The target is a Bacteroides protein annotated as a large polyvalent protein-associated domain-containing protein, and the sequence used here may be a single domain of it.

Target sequence: MNKMTKNNIAMINREPGFRYRLLSRLQSDCDYYLGNGNRCKKHLWAGDEQEQINLMIELHNSFGPDKKPEWLTMDEILEYRNKMVATT

Starting nanobody: QVQLAESGGGLVQPGGSLRLSCSASGGTDSIRLMGWYRQAPGKQRELVASIFIGYDDETNYADSVKGRFTISRDNVEKRVYLEMNNLKPEDTAVYYCNAATLTTEYWGQGTQVTVSS

Predicted complex (target, then binder):
Amino acid sequence: MNKMTKNNIAMINREPGFRYRLLSRLQSDCDYYLGNGNRCKKHLWAGDEQEQINLMIELHNSFGPDKKPEWLTMDEILEYRNKMVATT
Amino acid sequence: QVQLAESGGGLVQPGGSLRLSCSASGGTDSIRLMGWYRQAPGKQRELVASIFIGYDDETNYADSVKGRFTISRDNVEKRVYLEMNNLKPEDTAVYYCNAATLTTEYWGQGTQVTVSS
């Protein structure tokens, strides 16, 4: 059963410039978290690793194929998920 | 339920300054975004300035207001300010406070800013 888009709707319905800026901020947070941030989730804007990744995926999917950000691919977002989300 | 109250609008001459304030009350702890939009007659509502609220705040501005407007917030109270300097006639609009959680957004009633000689 698909977990669905009810989450984050207040963010993905915003204008494109906002969505690009938020996605850029989310990526910077992930880089810090994995690097000098020592995996502290307080540095994640969404407050939680899974919510952070879910929001990045939803924002990226909100852009059509010719509007995807040049600086971030879905494969890279999924690699963040692999590195950040535990599979206990 | 979050409620937003704006204040500080008014009539000002070109080159003048105004400071808008927006206070949030109610269940405000999950707010991750606050900011200002504006709408002039016959135009679509547009972003003026926003703050991504988190461990580190991040401010964002529309190109048309960079260098003239400053958004800030009060850490003690859930309140955001827009300091508007060097106002121009094209800044005339209703200014709306906006706040959001990840799932829900809230809007103020709007405050009129009129820049006219």

The site combines helical target residues, including Met11, Phe18, Arg21, Leu22, Arg25, Lys42 and His43, with loop residues such as Asn7, Arg14, Glu15 and Trp45. Numbering runs sequentially along each chain and follows no antibody scheme. All structures and outcomes here are computed, with none measured in an assay. Each variant is built on and compared with the template, the best design up to that point.

## Variant 1: CDR1 and CDR2

Arg32 to Lys, Leu33 to Pro and Asp56 to Arg: a better binder, by prediction. Lys32 still packs on the target's Trp45 and hydrogen-bonds to its backbone. Leu33 lay against target Arg14 and Phe18, whereas Pro33 meets Met11, Phe18 and Trp45. Arg56 adds packing on target Arg25, despite their like charges, and a salt bridge to Asp29. The binder's Leu102 also gains contacts with Ile9 and Met11. No single change can take the credit, and all three enter the template.

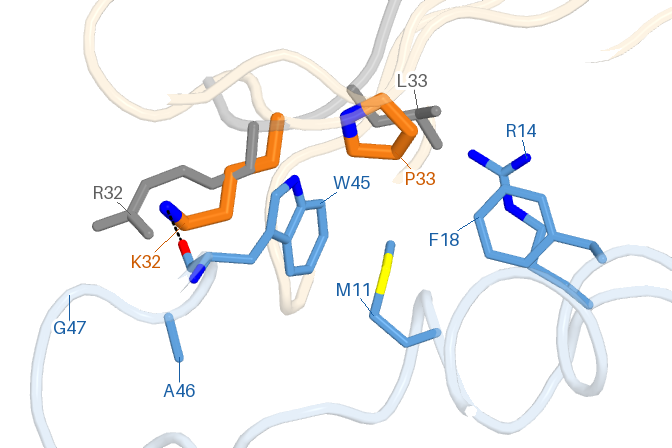
Leu33 to Pro and Arg32 to Lys near target Met11, Phe18 and Trp45, with old side chains gray, new ones orange and target residues blue. Dashes in these pictures mark polar contacts in a single prediction; some don't hold up in repeat predictions, and the text doesn't count them.

## Variant 2: Positions 52, 98, 100 and 103

With Phe52 to Val, Asn98 to Trp, Ala100 to Trp and Thr103 to Val, predicted binding deteriorates sharply. No reliable complex emerges, so only the old contacts offer clues. Phe52 rests against target Phe18, Arg21, Leu22, Arg25 and Trp45, a surface valine is probably too small to cover. Tryptophan also replaces Asn98, a hydrogen-bond partner of target Arg14.

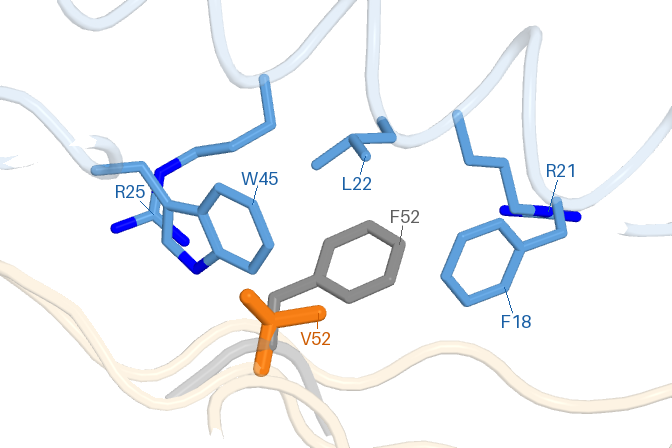
Phe52 to Val, laid onto the template's pose, beside target Phe18, Leu22 and Trp45.

## Variant 3: Positions 32, 55 and 58

The variant with Lys32 to Arg, Tyr55 to Gly and Glu58 to Gln may well bind less tightly than the template, the prediction suggests. Arg32 makes the same contacts as lysine. Gly55 gives up packing on target His43, and neutral Gln58 touches Arg25 without the former salt bridge. A new hydrogen bond from the binder's Gly54 backbone to Arg25 apparently does not compensate.

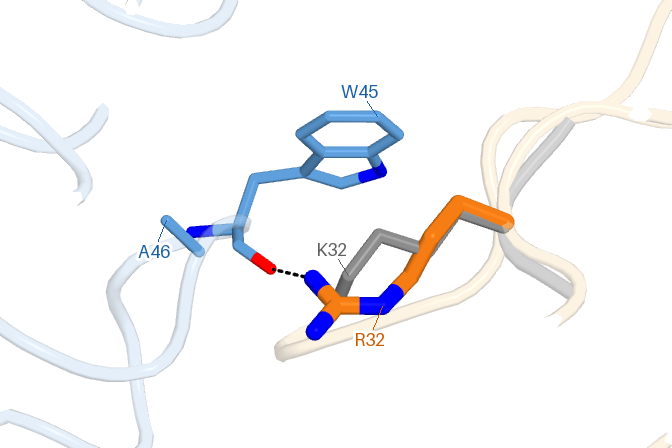
Lys32 to Arg beside target Trp45 and Ala46.

## Variant 4: CDR2 and position 98

Ile53 to Phe, Gly54 to Trp, Glu58 to Tyr and Asn98 to Asp: a far worse predicted binder. The model cannot place it with confidence. Three aromatic rings enter a loop that runs close to target Arg25 and Trp45, so crowding is plausible, although the Glu58 salt bridge is also removed.

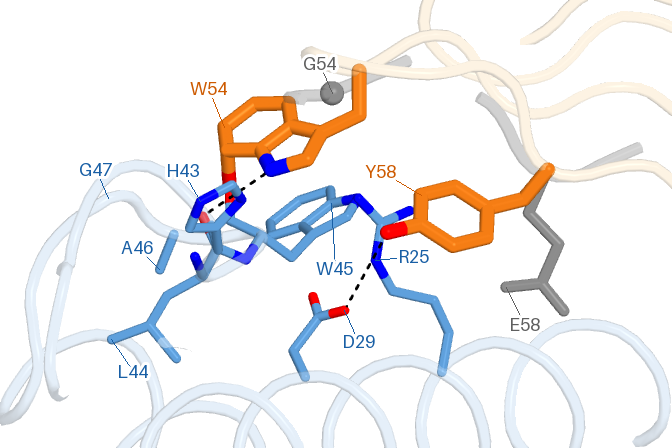
Gly54 to Trp and Glu58 to Tyr near target Arg25, His43 and Trp45.

## Variant 5: Positions 57, 98 and 102

After Asp57 to Ala, Asn98 to Phe and Leu102 to Trp, computed binding falls far below the template's, with no dependable pose. Asp57 hardly contacts the target, making the others likelier causes. Phenylalanine cannot reproduce Asn98's hydrogen bond to target Arg14. Tryptophan may not fit where Leu102 packs on Met11 and Trp45 and pairs its backbone with Ile9 and Ala10.

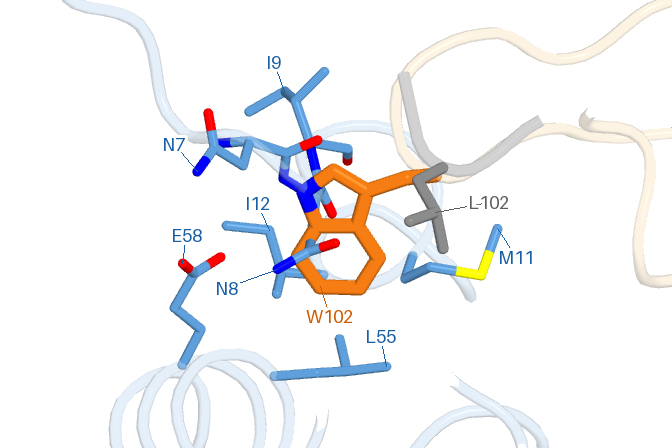
Leu102 to Trp, laid onto the template's pose, near target Asn7, Ile9 and Met11.

## Variant 6: Position 33

Taken alone, Pro33 to Ala is predicted to bind the target more tightly. Alanine keeps the packing on target Phe18 but gives up Met11 and Trp45. Elsewhere, the binder's Tyr55 reaches Lys42 and its Tyr61 backbone bonds to Arg21. Removing proline's backbone restriction may let the nanobody settle more favorably. Ala33 joins the template.

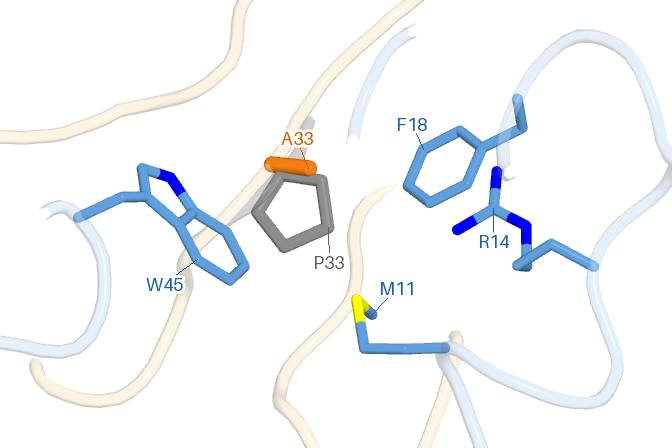
Pro33 to Ala beside target Met11, Phe18 and Trp45.

## Variant 7: All three CDRs

Lys32 to Trp, Ile53 to Leu, Leu102 to Val and Glu105 to Tyr: a much poorer binder in the model, without a trustworthy pose. Binder residues 32, 53 and 102 all contact target Trp45 in the template, so that residue's surroundings may be disturbed. Tyrosine also cannot replace Glu105's salt bridge to target Arg14.

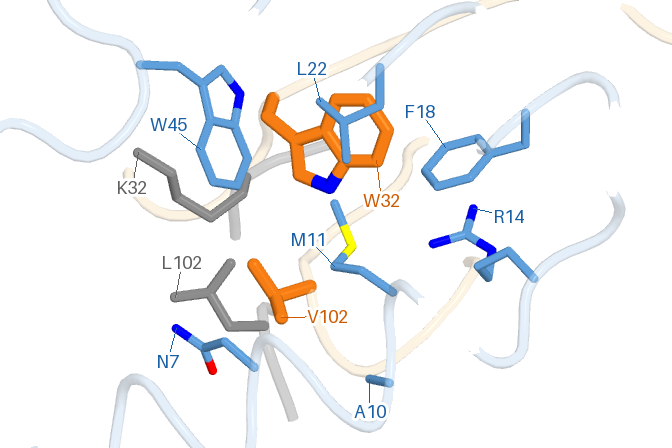
Leu102 to Val and Lys32 to Trp near target Met11, Phe18 and Trp45.

## Variant 8: Positions 32, 53, 101 and 105

With Lys32 to Arg, Ile53 to Leu, Thr101 to Gln and Glu105 to His, predicted binding drops steeply, and the placement is again uncertain. Thr101 only grazes the target. Like the previous variant, this one carries Leu53 and lacks the acid opposite target Arg14; either could contribute.

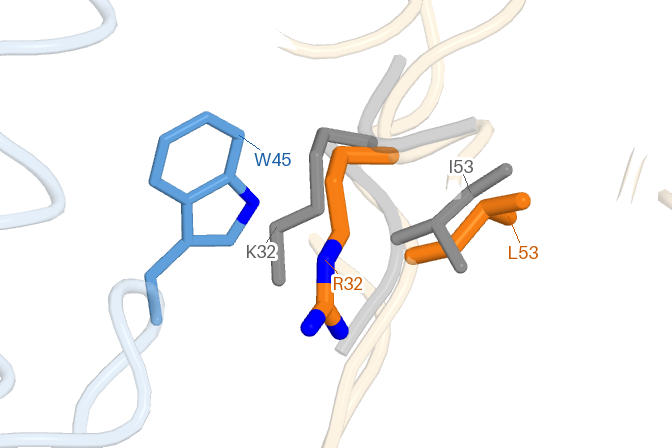
Lys32 to Arg and Ile53 to Leu, laid onto the template's pose, beside target Trp45.

## Variant 9: Positions 33, 54, 55 and 103

The combination of Ala33 to Thr, Gly54 to His, Tyr55 to Arg and Thr103 to Val is expected to bind far less tightly. His54 makes new contacts with target Arg25 and the stretch from Lys42 to Trp45, and Val103 still packs on Asn7. However, Thr33 scarcely reaches Phe18, Arg55 loses His43, and the binder's Tyr61 releases Arg21. Added contacts in one place do not guarantee a better overall fit.

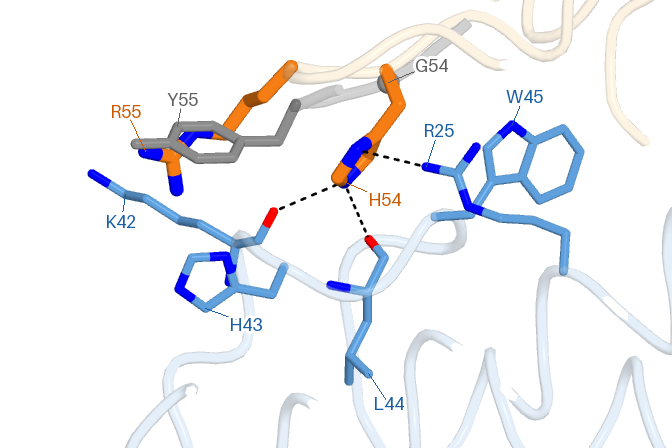
Gly54 to His and Tyr55 to Arg near target Arg25, Lys42, His43 and Trp45.

## Variant 10: Position 56

Arg56 to Asp: a worse binder, as computed. The backbone hydrogen bond to target Arg25 survives, but the packing on Arg25 and the salt bridge to Asp29 disappear. In this template, those contacts seem to outweigh the cost of placing two arginines together.

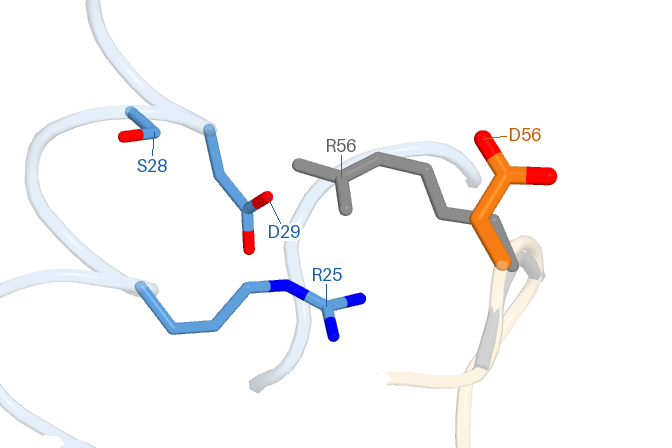
Arg56 to Asp beside target Arg25, Ser28 and Asp29.

## Variant 11: Positions 32, 58 and 98

With Lys32 to Arg, Glu58 to Asp and Asn98 to Phe, modelled binding deteriorates greatly. The nanobody shifts on the target. Asp58 preserves the salt bridge to target Arg25, but Arg32 touches Trp45 without hydrogen bonds. Both Phe98 and the framework's Tyr37 lack the former bonds to target Arg14, suggesting that this polar cluster helps fix the orientation.

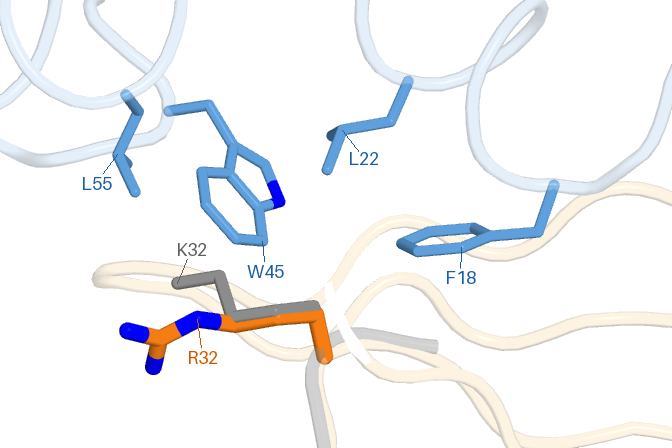
Lys32 to Arg, with the template laid onto the new pose, near target Phe18, Leu22 and Trp45.

## Variant 12: Within CDR2

The variant with Ile53 to Ser, Tyr55 to Phe and Glu58 to Asp is predicted to bind much more weakly. Ser53 retains the backbone bond to target Trp45, while Phe55 keeps His43 but loses Lys42. The shorter Asp58 pairs with Arg21 instead of Arg25, and the binder's Tyr61 loses its bond to Arg21. These modest rearrangements do not clearly explain so large a loss.

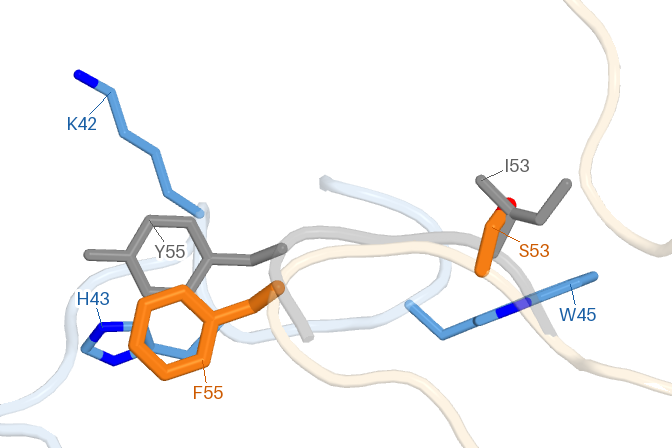
Tyr55 to Phe and Ile53 to Ser near target Lys42, His43 and Trp45.

## Variant 13: Position 55

Tyr55 to Glu: essentially no change in predicted binding. Glutamate gives up packing on target Lys42 but stays against His43 and hydrogen-bonds to it. An aromatic ring therefore appears unnecessary here. The template keeps Tyr55.

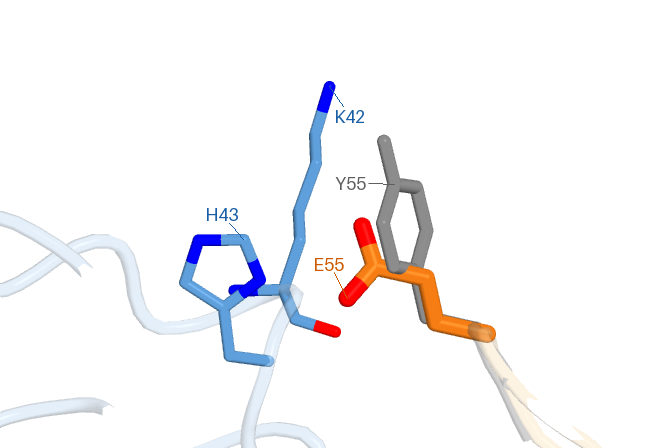
Tyr55 to Glu beside target Lys42 and His43.

## Variant 14: Positions 32, 58 and 104

With Lys32 to Arg, Glu58 to Leu and Thr104 to Ser, computed binding declines severely. Arg32 lacks lysine's bond from its own backbone to target Trp45, and Leu58 offers Arg25 packing but no polar partner. Ser104, like threonine, only brushes Ala10. The binder's Phe52, Tyr61 and Leu102 also lose contacts, suggesting a loosening across the interface.

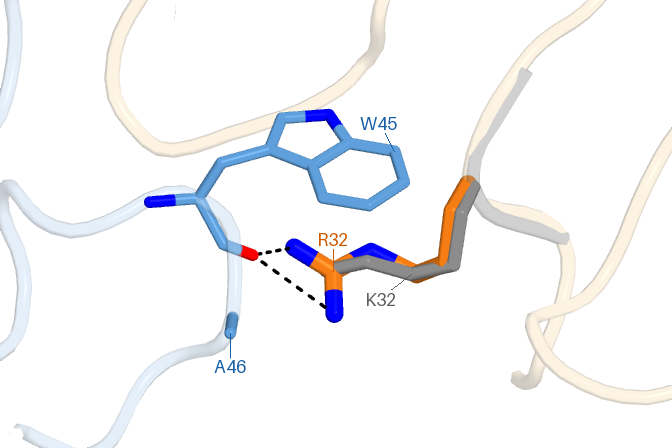
Lys32 to Arg next to target Trp45 and Ala46.

## Variant 15: Positions 52, 53 and 103

Taken together, Phe52 to Trp, Ile53 to Thr and Thr103 to Gln are expected to weaken binding greatly. Trp52 still covers target Phe18, Arg21 and Leu22 but misses Arg25 and Trp45. The backbone at binder position 53 switches from Trp45 to Arg25, Ala33 leaves Phe18, and Gln103 stays on Asn7. The larger ring may prevent the loops from seating as before.

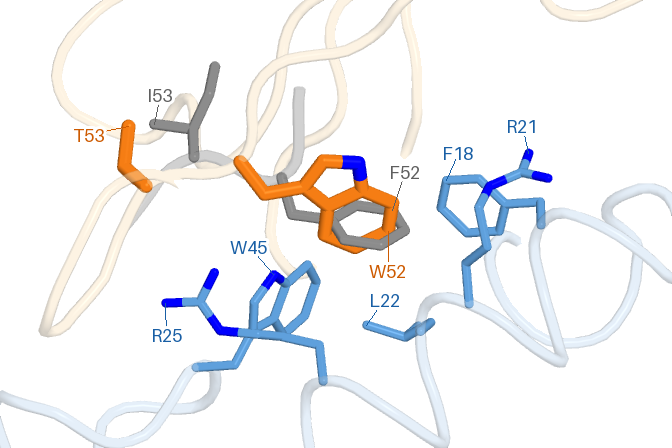
Phe52 to Trp and Ile53 to Thr near target Phe18, Leu22, Arg25 and Trp45.

## Variant 16: Position 101

Thr101 to Ser: about the same predicted binding. Both residues make only glancing contact with target Ala10 and Met11, so removing a methyl group probably costs little. Thr101 stays.

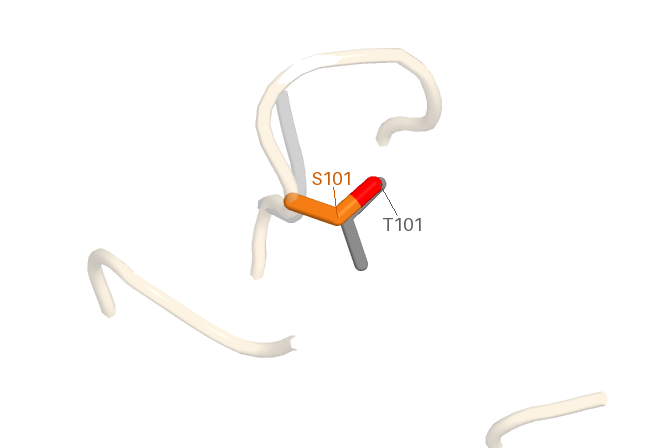
Thr101 to Ser, with no target residue close enough to be drawn.

## Variant 17: CDR2 and position 104

With Tyr55 to Gly, Arg56 to Asp, Glu58 to Gln and Thr104 to Glu, predicted binding improves over the template. Gly55 gives up packing on target Lys42 and His43, and the salt bridges from binder positions 56 and 58 vanish. In exchange, Asp56 hydrogen-bonds to His43, and the Gly54 backbone joins that of Asp56 in bonding to Arg25. Glu104 remains peripheral.

Asp56 alone was unfavorable in variant 10, as was the set containing Gly55 and Gln58 in variant 3. One inference is that glycine gives the loop room to bring Asp56 to His43, though no variant isolates this. All four changes enter the template.

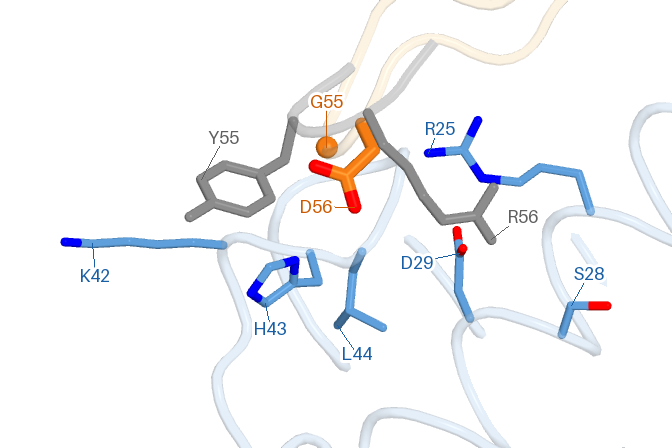
Arg56 to Asp and Tyr55 to Gly near target Arg25, Asp29 and His43.

## Variant 18: Positions 32, 52 and 103

The variant with Lys32 to Arg, Phe52 to Leu and Thr103 to Leu is predicted to bind far less tightly. Arg32 loses the hydrogen bonds to target Trp45, and Leu52 keeps Phe18 and Leu22 but not Arg21 or Arg25. Leu103 still meets Asn7, while the binder's Asp56 releases His43. Phenylalanine's flat face may suit the arginine side chains better than leucine does.

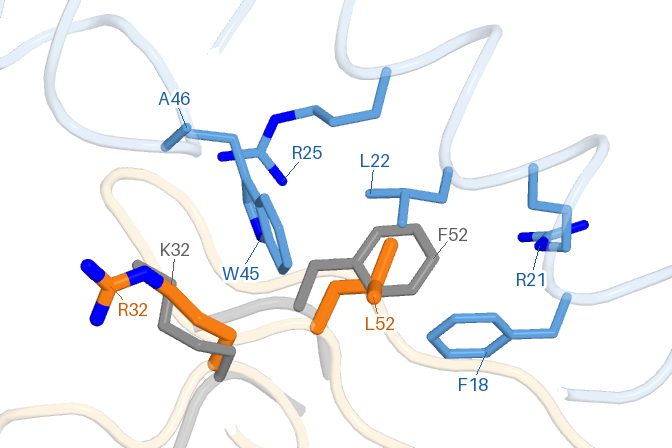
Phe52 to Leu and Lys32 to Arg near target Phe18, Arg21, Arg25 and Trp45.

## Variant 19: Positions 54, 55, 58 and 104

Gly54 to Phe, Gly55 to Pro, Gln58 to Leu and Glu104 to Asn: a far worse binder, by prediction. The backbone at position 54 now bonds to target Trp45 instead of Arg25, and the binder's Asp56 loses His43. Leu58 and Asn104 contact much what their predecessors did. Replacing both glycines probably restricts the shape CDR2 can adopt.

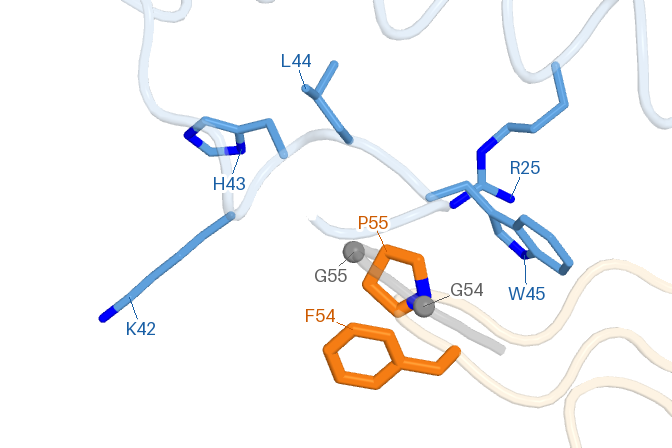
Gly55 to Pro and Gly54 to Phe near target Arg25, His43 and Trp45.

## What the target favors

The best design overall is variant 17, with a confidently modelled interface and far better predicted binding than the starting nanobody. It differs from the start by Lys32, Ala33, Gly55, Gln58 and Glu104, position 56 having returned to Asp.

Final sequence: QVQLAESGGGLVQPGGSLRLSCSASGGTDSIKAMGWYRQAPGKQRELVASIFIGGDDQTNYADSVKGRFTISRDNVEKRVYLEMNNLKPEDTAVYYCNAATLTEEYWGQGTQVTVSS

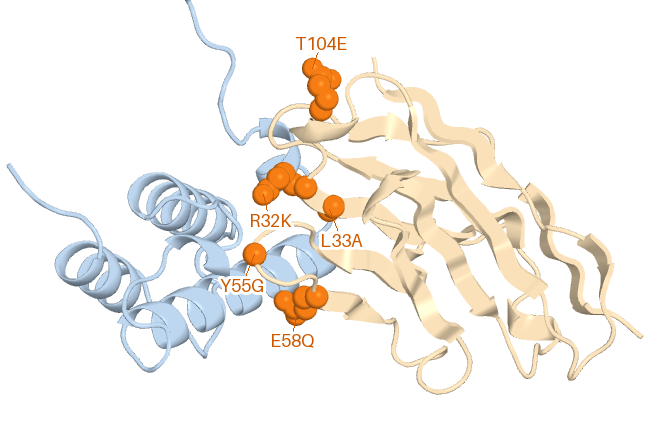
The whole final complex, with the target pale blue, the binder pale orange and side chains that differ from the start as orange spheres.

The predictions favor a nonpolar core of well-matched size: Phe52 against target Phe18, Arg21, Leu22 and Arg25, a small Ala33 on Phe18, and Leu102 on Met11 and Trp45. Around it they favor polar partners, with Lys32 and the Ile53 backbone bonding to target Trp45, and Tyr37, Asn98 and Glu105 holding Arg14.

In CDR2, the preferred residues depend on their neighbors. Arg56 does better than Asp beside Tyr55 and Glu58, yet the best design combines Gly54, Gly55, Asp56 and Gln58 to engage target Arg25 and His43. Glu55 and Ser101 are each tolerated in the template where they are tried.

The predictions argue against bulk at binder position 54, a return to Arg32, and replacement of Phe52, Ile53, Asn98, Leu102, Thr103 or Glu105. Each of these appears only alongside other changes, so the cautions apply to the combinations tested and remain uncertain for any single residue.